The starting design is a nanobody that lies against a cupin domain-containing protein, using its third binding loop, CDR3, together with one face of its framework and parts of CDR1 and CDR2.

Target: MHITRLADAKPFDPPGHRGVGPVRLQGGETAPTEGITVALSHYLPGGQAEMAPQPAETVYVVVAGELVVISEGTEETLRLYDSAHFTAGTLRQVTNRTQLPASILVIRPTGG

Starting nanobody: QVQLVETGGGLVQAGGSLRLSCAASGSTSSINSIGWFRQAPGKEREFVATINWKRDKAYYADSVKGRFTISRDNGKNMVYLQMHSLKPEDTAIYYCAAIVEDPYGDYGGFAYWGQGTQVTVSS

Here is the predicted structure of the unmutated complex.
Amino acid sequence: MHITRLADAKPFDPPGHRGVGPVRLQGGETAPTEGITVALSHYLPGGQAEMAPQPAETVYVVVAGELVVISEGTEETLRLYDSAHFTAGTLRQVTNRTQLPASILVIRPTGG
Amino acid sequence: QVQLVETGGGLVQAGGSLRLSCAASGSTSSINSIGWFRQAPGKEREFVATINWKRDKAYYADSVKGRFTISRDNGKNMVYLQMHSLKPEDTAIYYCAAIVEDPYGDYGGFAYWGQGTQVTVSS
């Protein structure tokens, strides 16, 4: 069992993101995993991930606030504990259109 | 660590065809995806197409589906955007961009960008 305490979670700076602050929970230098990575991404009001393909199979789980996801010509608002699955290469854009912070778990395979 | 160079832009009449090329160099073994974006004067940069390196699968913006084809040359680090049935609204600077793999899954967008190539479609 490996525990990452949130106070020790390392931030990172993904390209194509504005007003988004993610931290690594599992899967990284300090918490290596065999096949699964988990990030916690915080979106400020107006924060956005630019339209881009998912580099690997991805799951989002909303854990605070709400986020608008645009994918494959569809726009959906995800709220607390809503989740979305994306196959690798699926285009998505993510935006916080509210005046409150929003947060998601981002779950992906390692090295994928 | 990845350099991208676009070629093949130019002037073409409406209904015409053009092929853009993107040459990747440097740490190319880490590339996950190569994509094309475009930017018209006074507009935001717009996604056009991408190809995933591992799956050899392409994805397109709705505005170009059926008219544009993205492809790669295996082993050459070349990506092509074949454009058919060109319209004046396709006029833009076209950029090649790359997503690189990160061993910890930190890649969420295009990190490396070319300088762009102009495409002009006249009536």
């Amino acid at each position: 069992m490996h525990i990452t305490r949130l106070a020790d979670a390392k931030p990172f700076d993904p390209p194509g993101h504005r007003g988004v602050g993610p931290v690594r929970l599992q899967g990284g230098e300090t918490a290596p995993t065999e096949g699964i990575t988990v990030a916690l991404s915080h979106y400020l009001p107006g924060g956005q991930a630019e339209m881009a393909p998912q580099p690997a199979e991805t799951v989002y789980v909303v854990v605070a606030g709400e986020l608008v996801v645009i994918s494959e010509g569809t726009e959906e608002t995800l709220r607390l504990y809503d989740s979305a699955h994306f196959t690798a290469g699926t285009l998505r854009q993510v935006t916080n259109r509210t005046q409150l912070p929003a947060s998601i778990l981002v779950i992906r395979p390692t090295g994928g | 660590q990845v350099q991208l160079v676009e070629t093949g832009g130019g002037l073409v009449q409406a209904g015409g065809s053009l092929r853009l090329s993107c040459a990747a160099s440097g740490s190319t073994s880490s590339i996950n995806s190569i994509g094309w974006f475009r930017q018209a004067p006074g507009k935001e940069r717009e996604f056009v197409a991408t190809i995933n390196w591992k799956r050899d699968k392409a994805y397109y913006a709705d505005s170009v589906k059926g008219r544009f084809t993205i492809s790669r040359d295996n082993g050459k680090n070349m990506v092509y955007l074949q454009m058919h049935s060109l319209k004046p609204e396709d006029t833009a600077i076209y950029y090649c961009a790359a997503i690189v793999e990160d061993p910890y899954g930190d890649y969420g967008g295009f990190a490396y960008w070319g300088q762009g190539t102009q495409v002009t479609v006249s009536s």

Residues are numbered sequentially along each chain, not by an antibody scheme. All structures here are computed, and every verdict on binding is a prediction from a modelled interface, not a measurement.

The binder's framework residues F37 and R45 meet the target's E50, the arginine through a salt bridge, while framework F47 rests on target M51 and L91. Binder T50, I99 and F110 gather around target P53, and binder N32 and Y107 reach target P55. Elsewhere in CDR3, D106 pairs with the target's R24 and lies against its F12. Each trial makes one or more replacements in the parent, the best design so far.

Trial 1 introduces S33W in CDR1, which in the prediction favors complex formation relative to the parent. The serine only grazes target P53, whereas the tryptophan lies against both P53 and G89. A broad aromatic ring is a good partner for proline, and the added nonpolar contact probably outweighs the loss of binder Y107's contact with target P55. This variant becomes the parent.

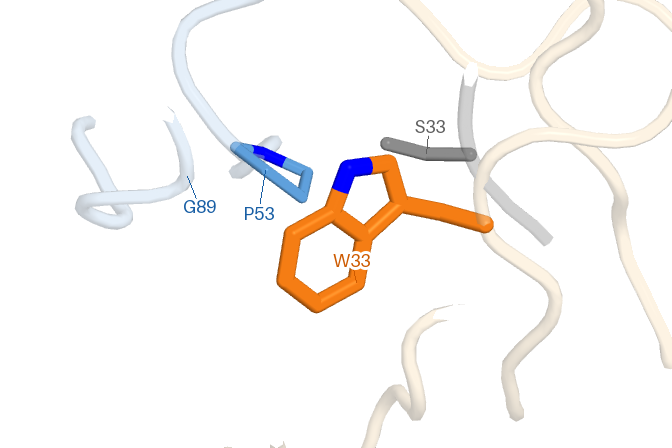
S33W beside target P53 and G89, with the old side chain in gray, the new one in orange and the target's residues in blue. Only one of the repeated predictions is pictured each time, with dashes for its possible hydrogen bonds; a bond that most other predictions lack is treated as absent in the text.

Trial 2 tests W33S/I34M, and the complex is predicted to weaken greatly. No reliable binding geometry emerges. The return to serine removes the ring that covered target P53 and G89. Binder I34 has no lasting contact with the target, so any effect of the methionine may be indirect, through the support of CDR1. The parent is kept.

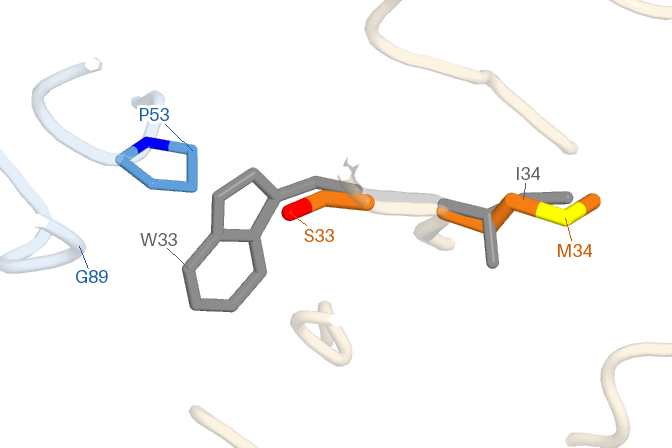
W33S/I34M laid onto the earlier design's pose, with target P53 and G89.

Trial 3 makes G108H in CDR3, and the binder is expected to stick less tightly. The glycine's backbone hydrogen bond to target R92 disappears, and the histidine only brushes target P15 and R24. The binder also shifts, with W33 and I99 moving from target P53 to P55 and F47 leaving target M51. Histidine seems to disturb established contacts while offering little in return, and it is dropped.

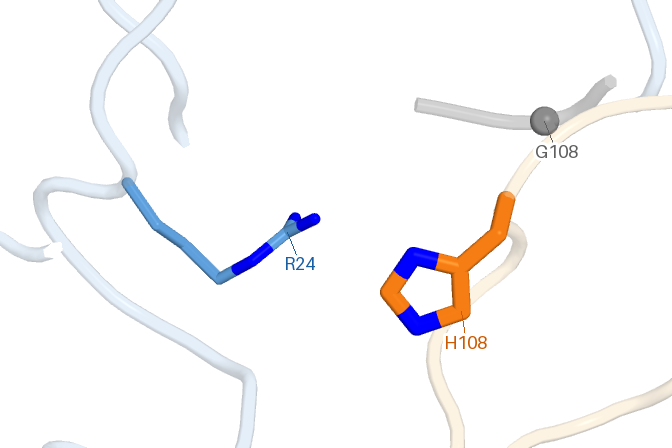
G108H near target R24, with the old binder laid onto the new pose.

Trial 4 assesses I99Y/G105S/A111L, whose predicted binding is far weaker than the parent's. The model cannot place this variant with confidence. In the parent, binder I99 sits on target P53 and binder A111 on target P15, while G105 hardly reaches the target. Larger side chains may crowd the two proline contacts, but the three replacements cannot be judged separately. None is retained.

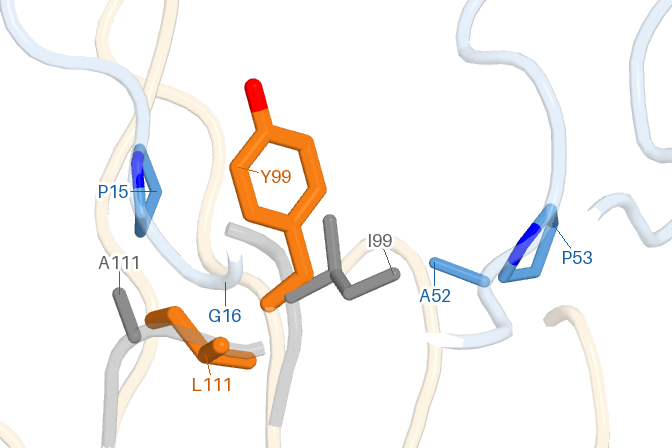
I99Y and A111L laid onto the earlier design's pose, with target P15, G16, A52 and P53.

Trial 5 brings in G105Y/Y107F/G108F, which appears to favor the modelled complex over the parent's. Where the glycine only skimmed target R24 and R108, binder Y105 lies against the target's P55, A56, R108, T110 and G111 and hydrogen-bonds to the backbone of its P109 and G111. Tyrosine suits such a site, offering a ring for packing and a hydroxyl for exposed backbone.

Binder F108 gives up the glycine's bond to target R92 but settles on target P55, so this position can hold a ring despite the histidine result. Binder F107 touches target P14 more lightly than the tyrosine did. The new packing plausibly explains the gain, though no replacement is isolated, and all three go forward.

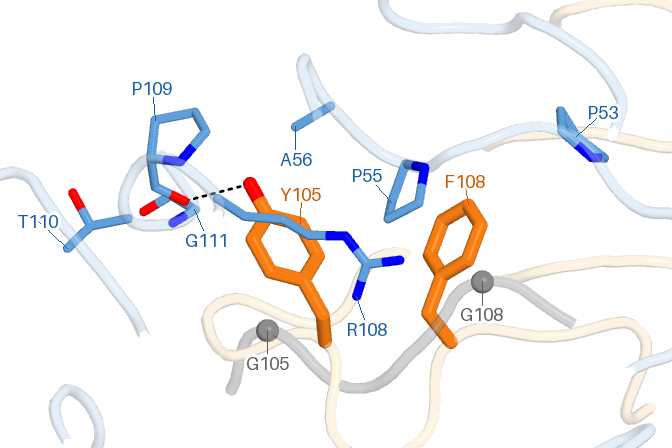
G105Y and G108F with target P53, P55, A56, R108, P109, T110 and G111.

Trial 6 tests Y59F/F110W, and the computed complex strengthens. Binder position 59, in CDR2, keeps its contacts with target G89 and L91 without the hydroxyl. At binder position 110, phenylalanine lay on target A52 and P53; tryptophan stays on A52 and adds a hydrogen bond to the backbone of target M51. Its ring NH is a donor that phenylalanine lacks, which may account for the improvement, even as binder Y105 loses its bond to target P109. Both replacements join the parent.

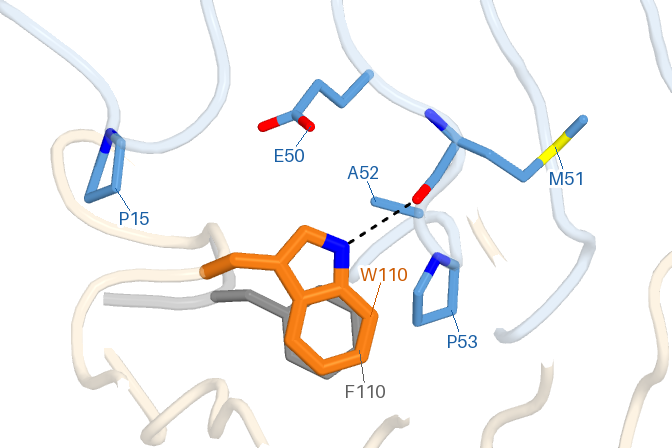
F110W with target P15, E50, M51, A52 and P53.

Trial 7 makes F107S/A111N, and the binder is predicted to hold the target much less tightly. Binder A111 rested on target P15, which the asparagine merely grazes, and S107, like the phenylalanine before it, makes only slight contact there. Binder W110 also leaves target A52, and new contacts elsewhere do not make up the difference. Polar side chains may be poor company for this proline's nonpolar ring. The parent stands.

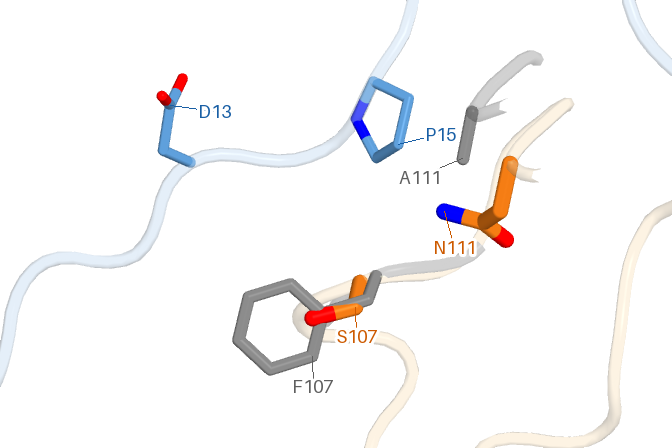
F107S/A111N beside target D13 and P15.

Trial 8 examines W33D/F108G/W110Y, for which modelled binding falls far below the parent's. Binder D33 scarcely reaches target P53. Binder G108 recovers its backbone bond to target R92 but gives up the ring that covered P53 and P55, and binder Y110 lies on target A52 and P53 without the bond to M51. Stripping two aromatic rings from this proline-rich surface is a likely cause, and the variant is set aside.

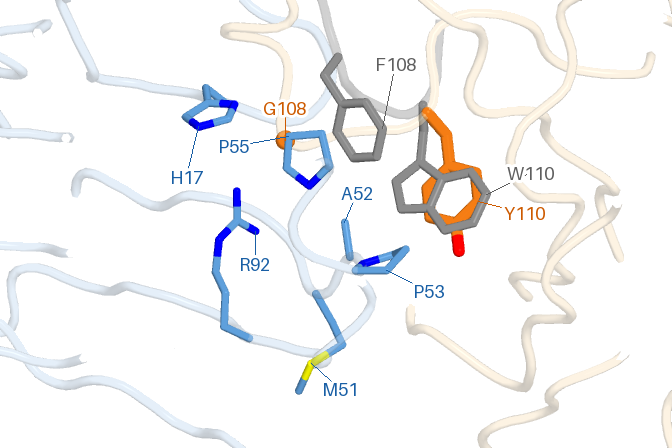
F108G and W110Y with target H17, M51, A52, P53, P55 and R92, the old binder laid onto the new pose.

Trial 9 introduces D102N/Y104D, which is predicted to favor complex formation relative to the parent. Binder position 102 makes no steady contact in either form. Binder Y104 bonded to target R24 through its backbone and lay on target G28; the aspartate instead forms a salt bridge with R24. Binder D106 gains a salt bridge to target R108 as well, while W33 trades target G89 for L91. In effect a negative charge moves to where it can meet an arginine, a plausible source of the gain. The pair is carried forward.

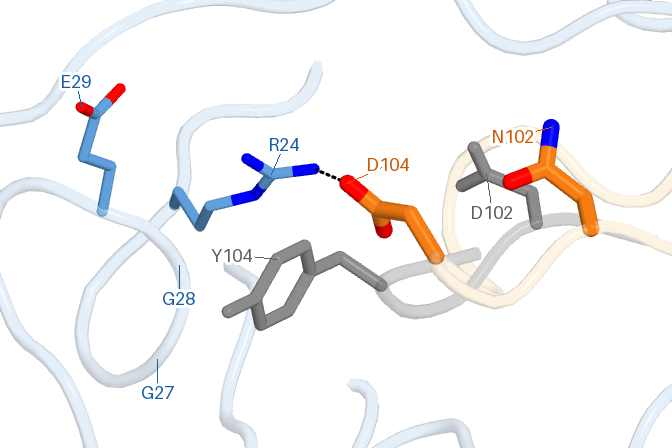
D102N/Y104D with target R24, G27, G28 and E29.

Trial 10 tests F107V, and the complex is expected to hold about as well as before. In the current parent, binder F107 lies against target F12 and P15, while the valine only skims these and their neighbors. The ring therefore seems to contribute little that a smaller nonpolar group cannot. With no clear gain, phenylalanine stays.

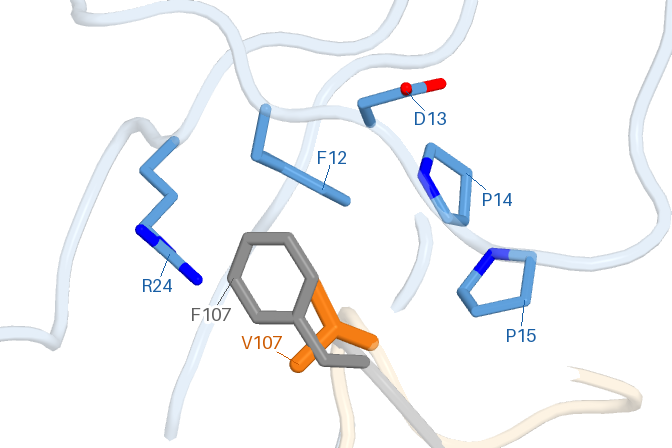
F107V with target F12, D13, P14, P15 and R24.

Trial 11 makes D106V/W110M, and in the model the binder sticks far less tightly. No dependable pose is found. Valine cannot reproduce binder D106's salt bridges to target R24 and R108, and methionine lacks the donor that binder W110 offers to the backbone of target M51. Either loss could matter, and neither replacement is kept.

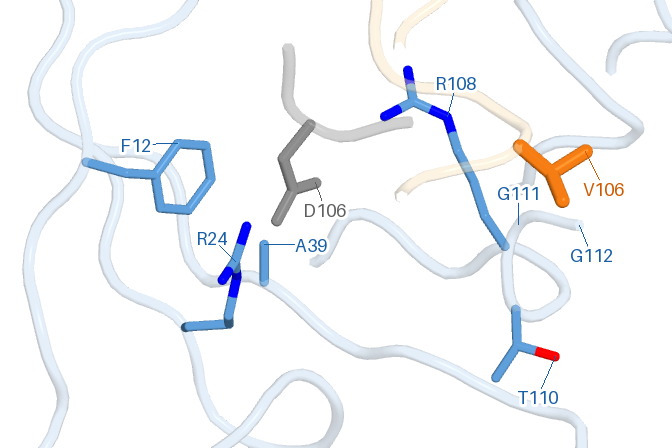
D106V laid onto the earlier design's pose, with target F12, R24, A39, R108, T110, G111 and G112.

Trial 12 assesses I99G/P103F/D104S, whose computed binding is much weaker than the parent's. Binder F103 makes fuller contact with target G111 and G112 than the proline did, but G99 loses target P53 and S104 loses the salt bridge to target R24. The pose shifts, taking binder Y105 off target P55 and A56. Extra packing at the end of the target chain apparently cannot repay these losses, so the parent remains.

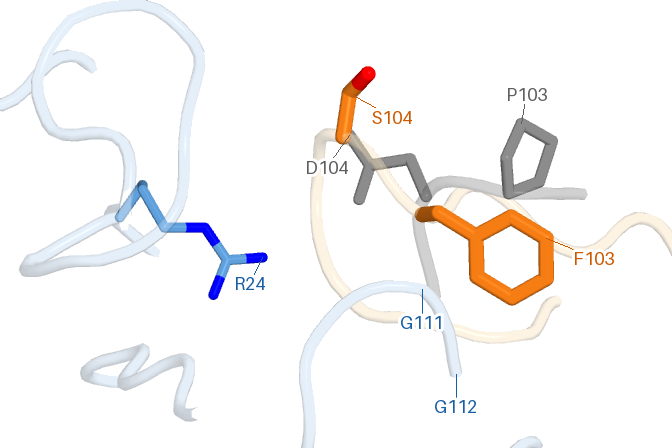
P103F and D104S with target R24, G111 and G112.

Trial 13 brings in D104R/F108L, which the prediction finds strongly unfavorable to complex formation. The variant has no trustworthy pose, so any explanation rests on the parent. An arginine at binder position 104 would face target R24 with like charge, and leucine at binder position 108 would offer no flat ring to target P53 and P55. Both are discarded.

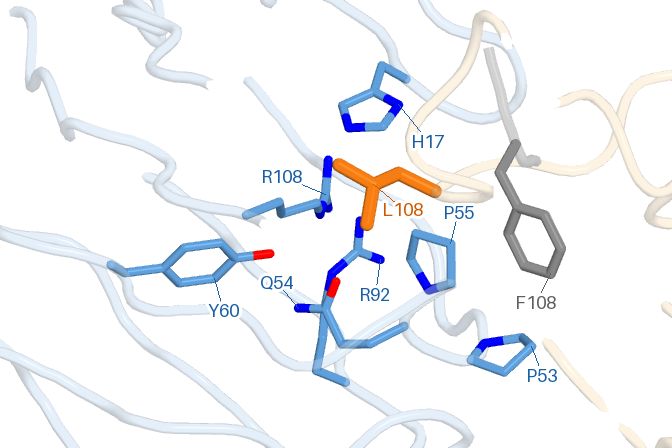
F108L laid onto the earlier design's pose, with target H17, P53, Q54, P55, Y60, R92 and R108.

Trial 14 tests W33L/F59I/I99L, and the modelled complex weakens sharply. Binder L33 and L99 still meet target P53, and binder I59 still meets target L91, but position 33 no longer spans both. Farther away, the salt bridges from binder D104 to target R24 and from binder D106 to target R108 are lost. Nonpolar character alone seems insufficient; these side chains' shapes may help seat the whole binder. The parent is unchanged.

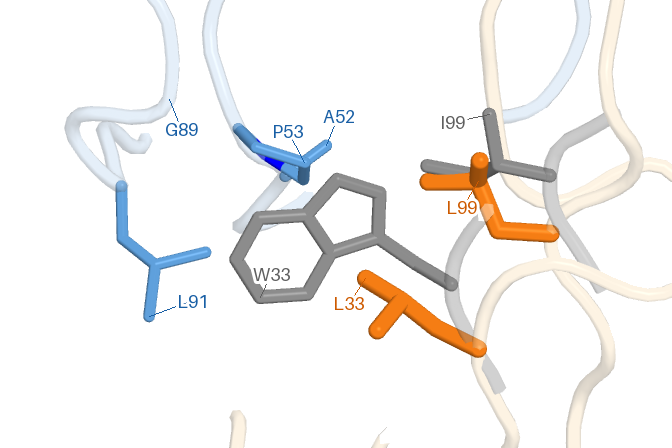
W33L and I99L with target A52, P53, G89 and L91.

Trial 15 makes T50F/D106Y, and the binder is expected to grip the target far less tightly. Binder F50 adds target M51 to the threonine's contact with L91, although binder W33 loses L91. Binder Y106 lies against the target's F12, R24, A39 and V106, but the aspartate's salt bridges are gone. Broader packing probably does not substitute for charge pairing here, though F50 may share the blame. The variant is not adopted.

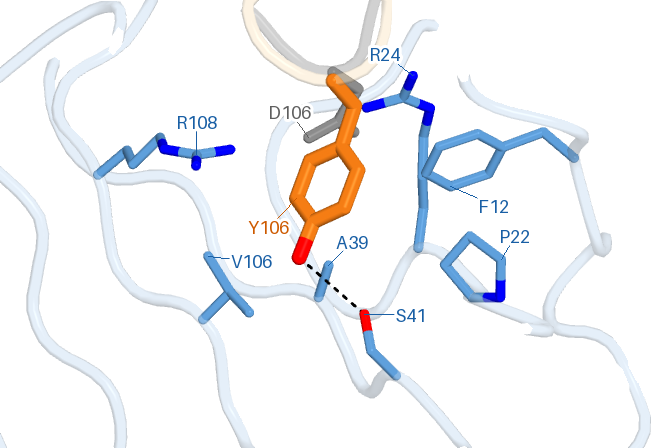
D106Y with target F12, P22, R24, A39, S41, V106 and R108.

Trial 16 examines I99N/G109S, whose predicted binding is far below that of the parent. The model settles on no convincing arrangement. Asparagine would put a polar amide where binder I99 meets target P53. Binder G109 hardly touches target P15, but serine could restrict a backbone turn that glycine allows. Neither replacement goes forward.

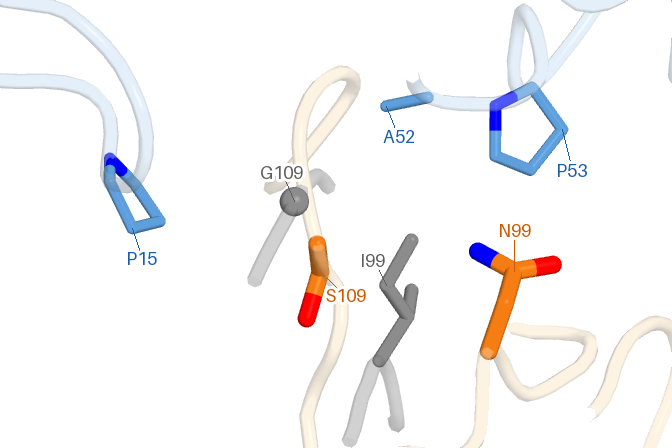
I99N/G109S laid onto the earlier design's pose, with target P15, A52 and P53.

Trial 17 introduces T50M/W110Y, which appears to disfavor the computed complex heavily. Again the binder cannot be placed reliably. Methionine is longer than binder T50 and may crowd the contact with target L91, while tyrosine at binder position 110 failed to bond to target M51 in trial 8. The two effects are not separated, and the parent is retained.

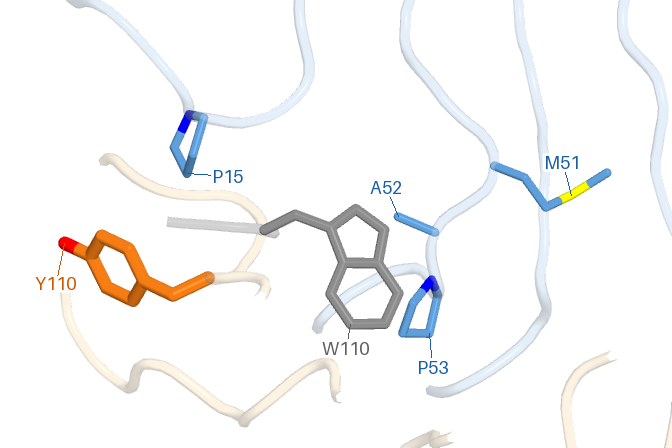
W110Y with target P15, M51, A52 and P53.

The best design overall is the one from trial 9, carrying S33W/Y59F/D102N/Y104D/G105Y/Y107F/G108F/F110W. Its predicted binding is far better than that of the starting design, and its interface is modelled with confidence.

Final nanobody: QVQLVETGGGLVQAGGSLRLSCAASGSTSSINWIGWFRQAPGKEREFVATINWKRDKAFYADSVKGRFTISRDNGKNMVYLQMHSLKPEDTAIYYCAAIVENPDYDFFGWAYWGQGTQVTVSS

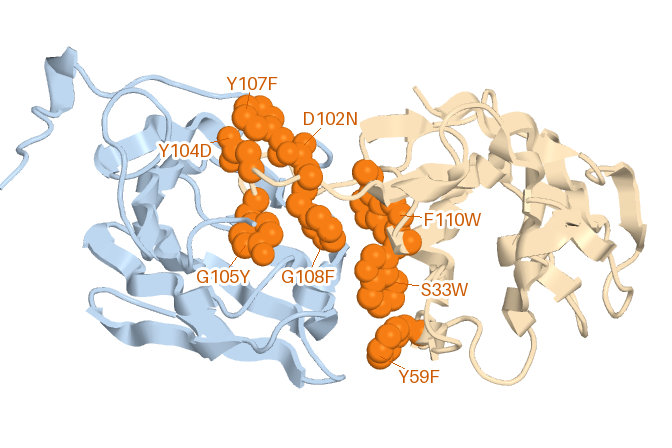
The whole final complex, with the target in pale blue, the binder in pale orange and side chains that differ from the start as orange spheres.

The predictions favor a binder that covers the target's P53, P55 and L91 with well-fitted nonpolar side chains: tryptophan at binder position 33, phenylalanine at 59 and 108, and isoleucine at 99. They favor aromatics that also hydrogen-bond to backbone, with binder W110 at target M51 and binder Y105 along the target's R108 to G111. Aspartates at binder positions 104 and 106 answer the target's R24 and R108, while framework E44 and R45 pair with target R18 and E50. Binder position 107 accepts valine about as well as phenylalanine.

The predictions argue against removing or reversing the two aspartates' charges, giving up the tryptophans, placing histidine at binder position 108, putting polar groups against target P15 or P53, and enlarging binder T50 or A111. Only S33W, G108H and F107V are tested alone against their parents, so the other preferences are inferences from replacements made together.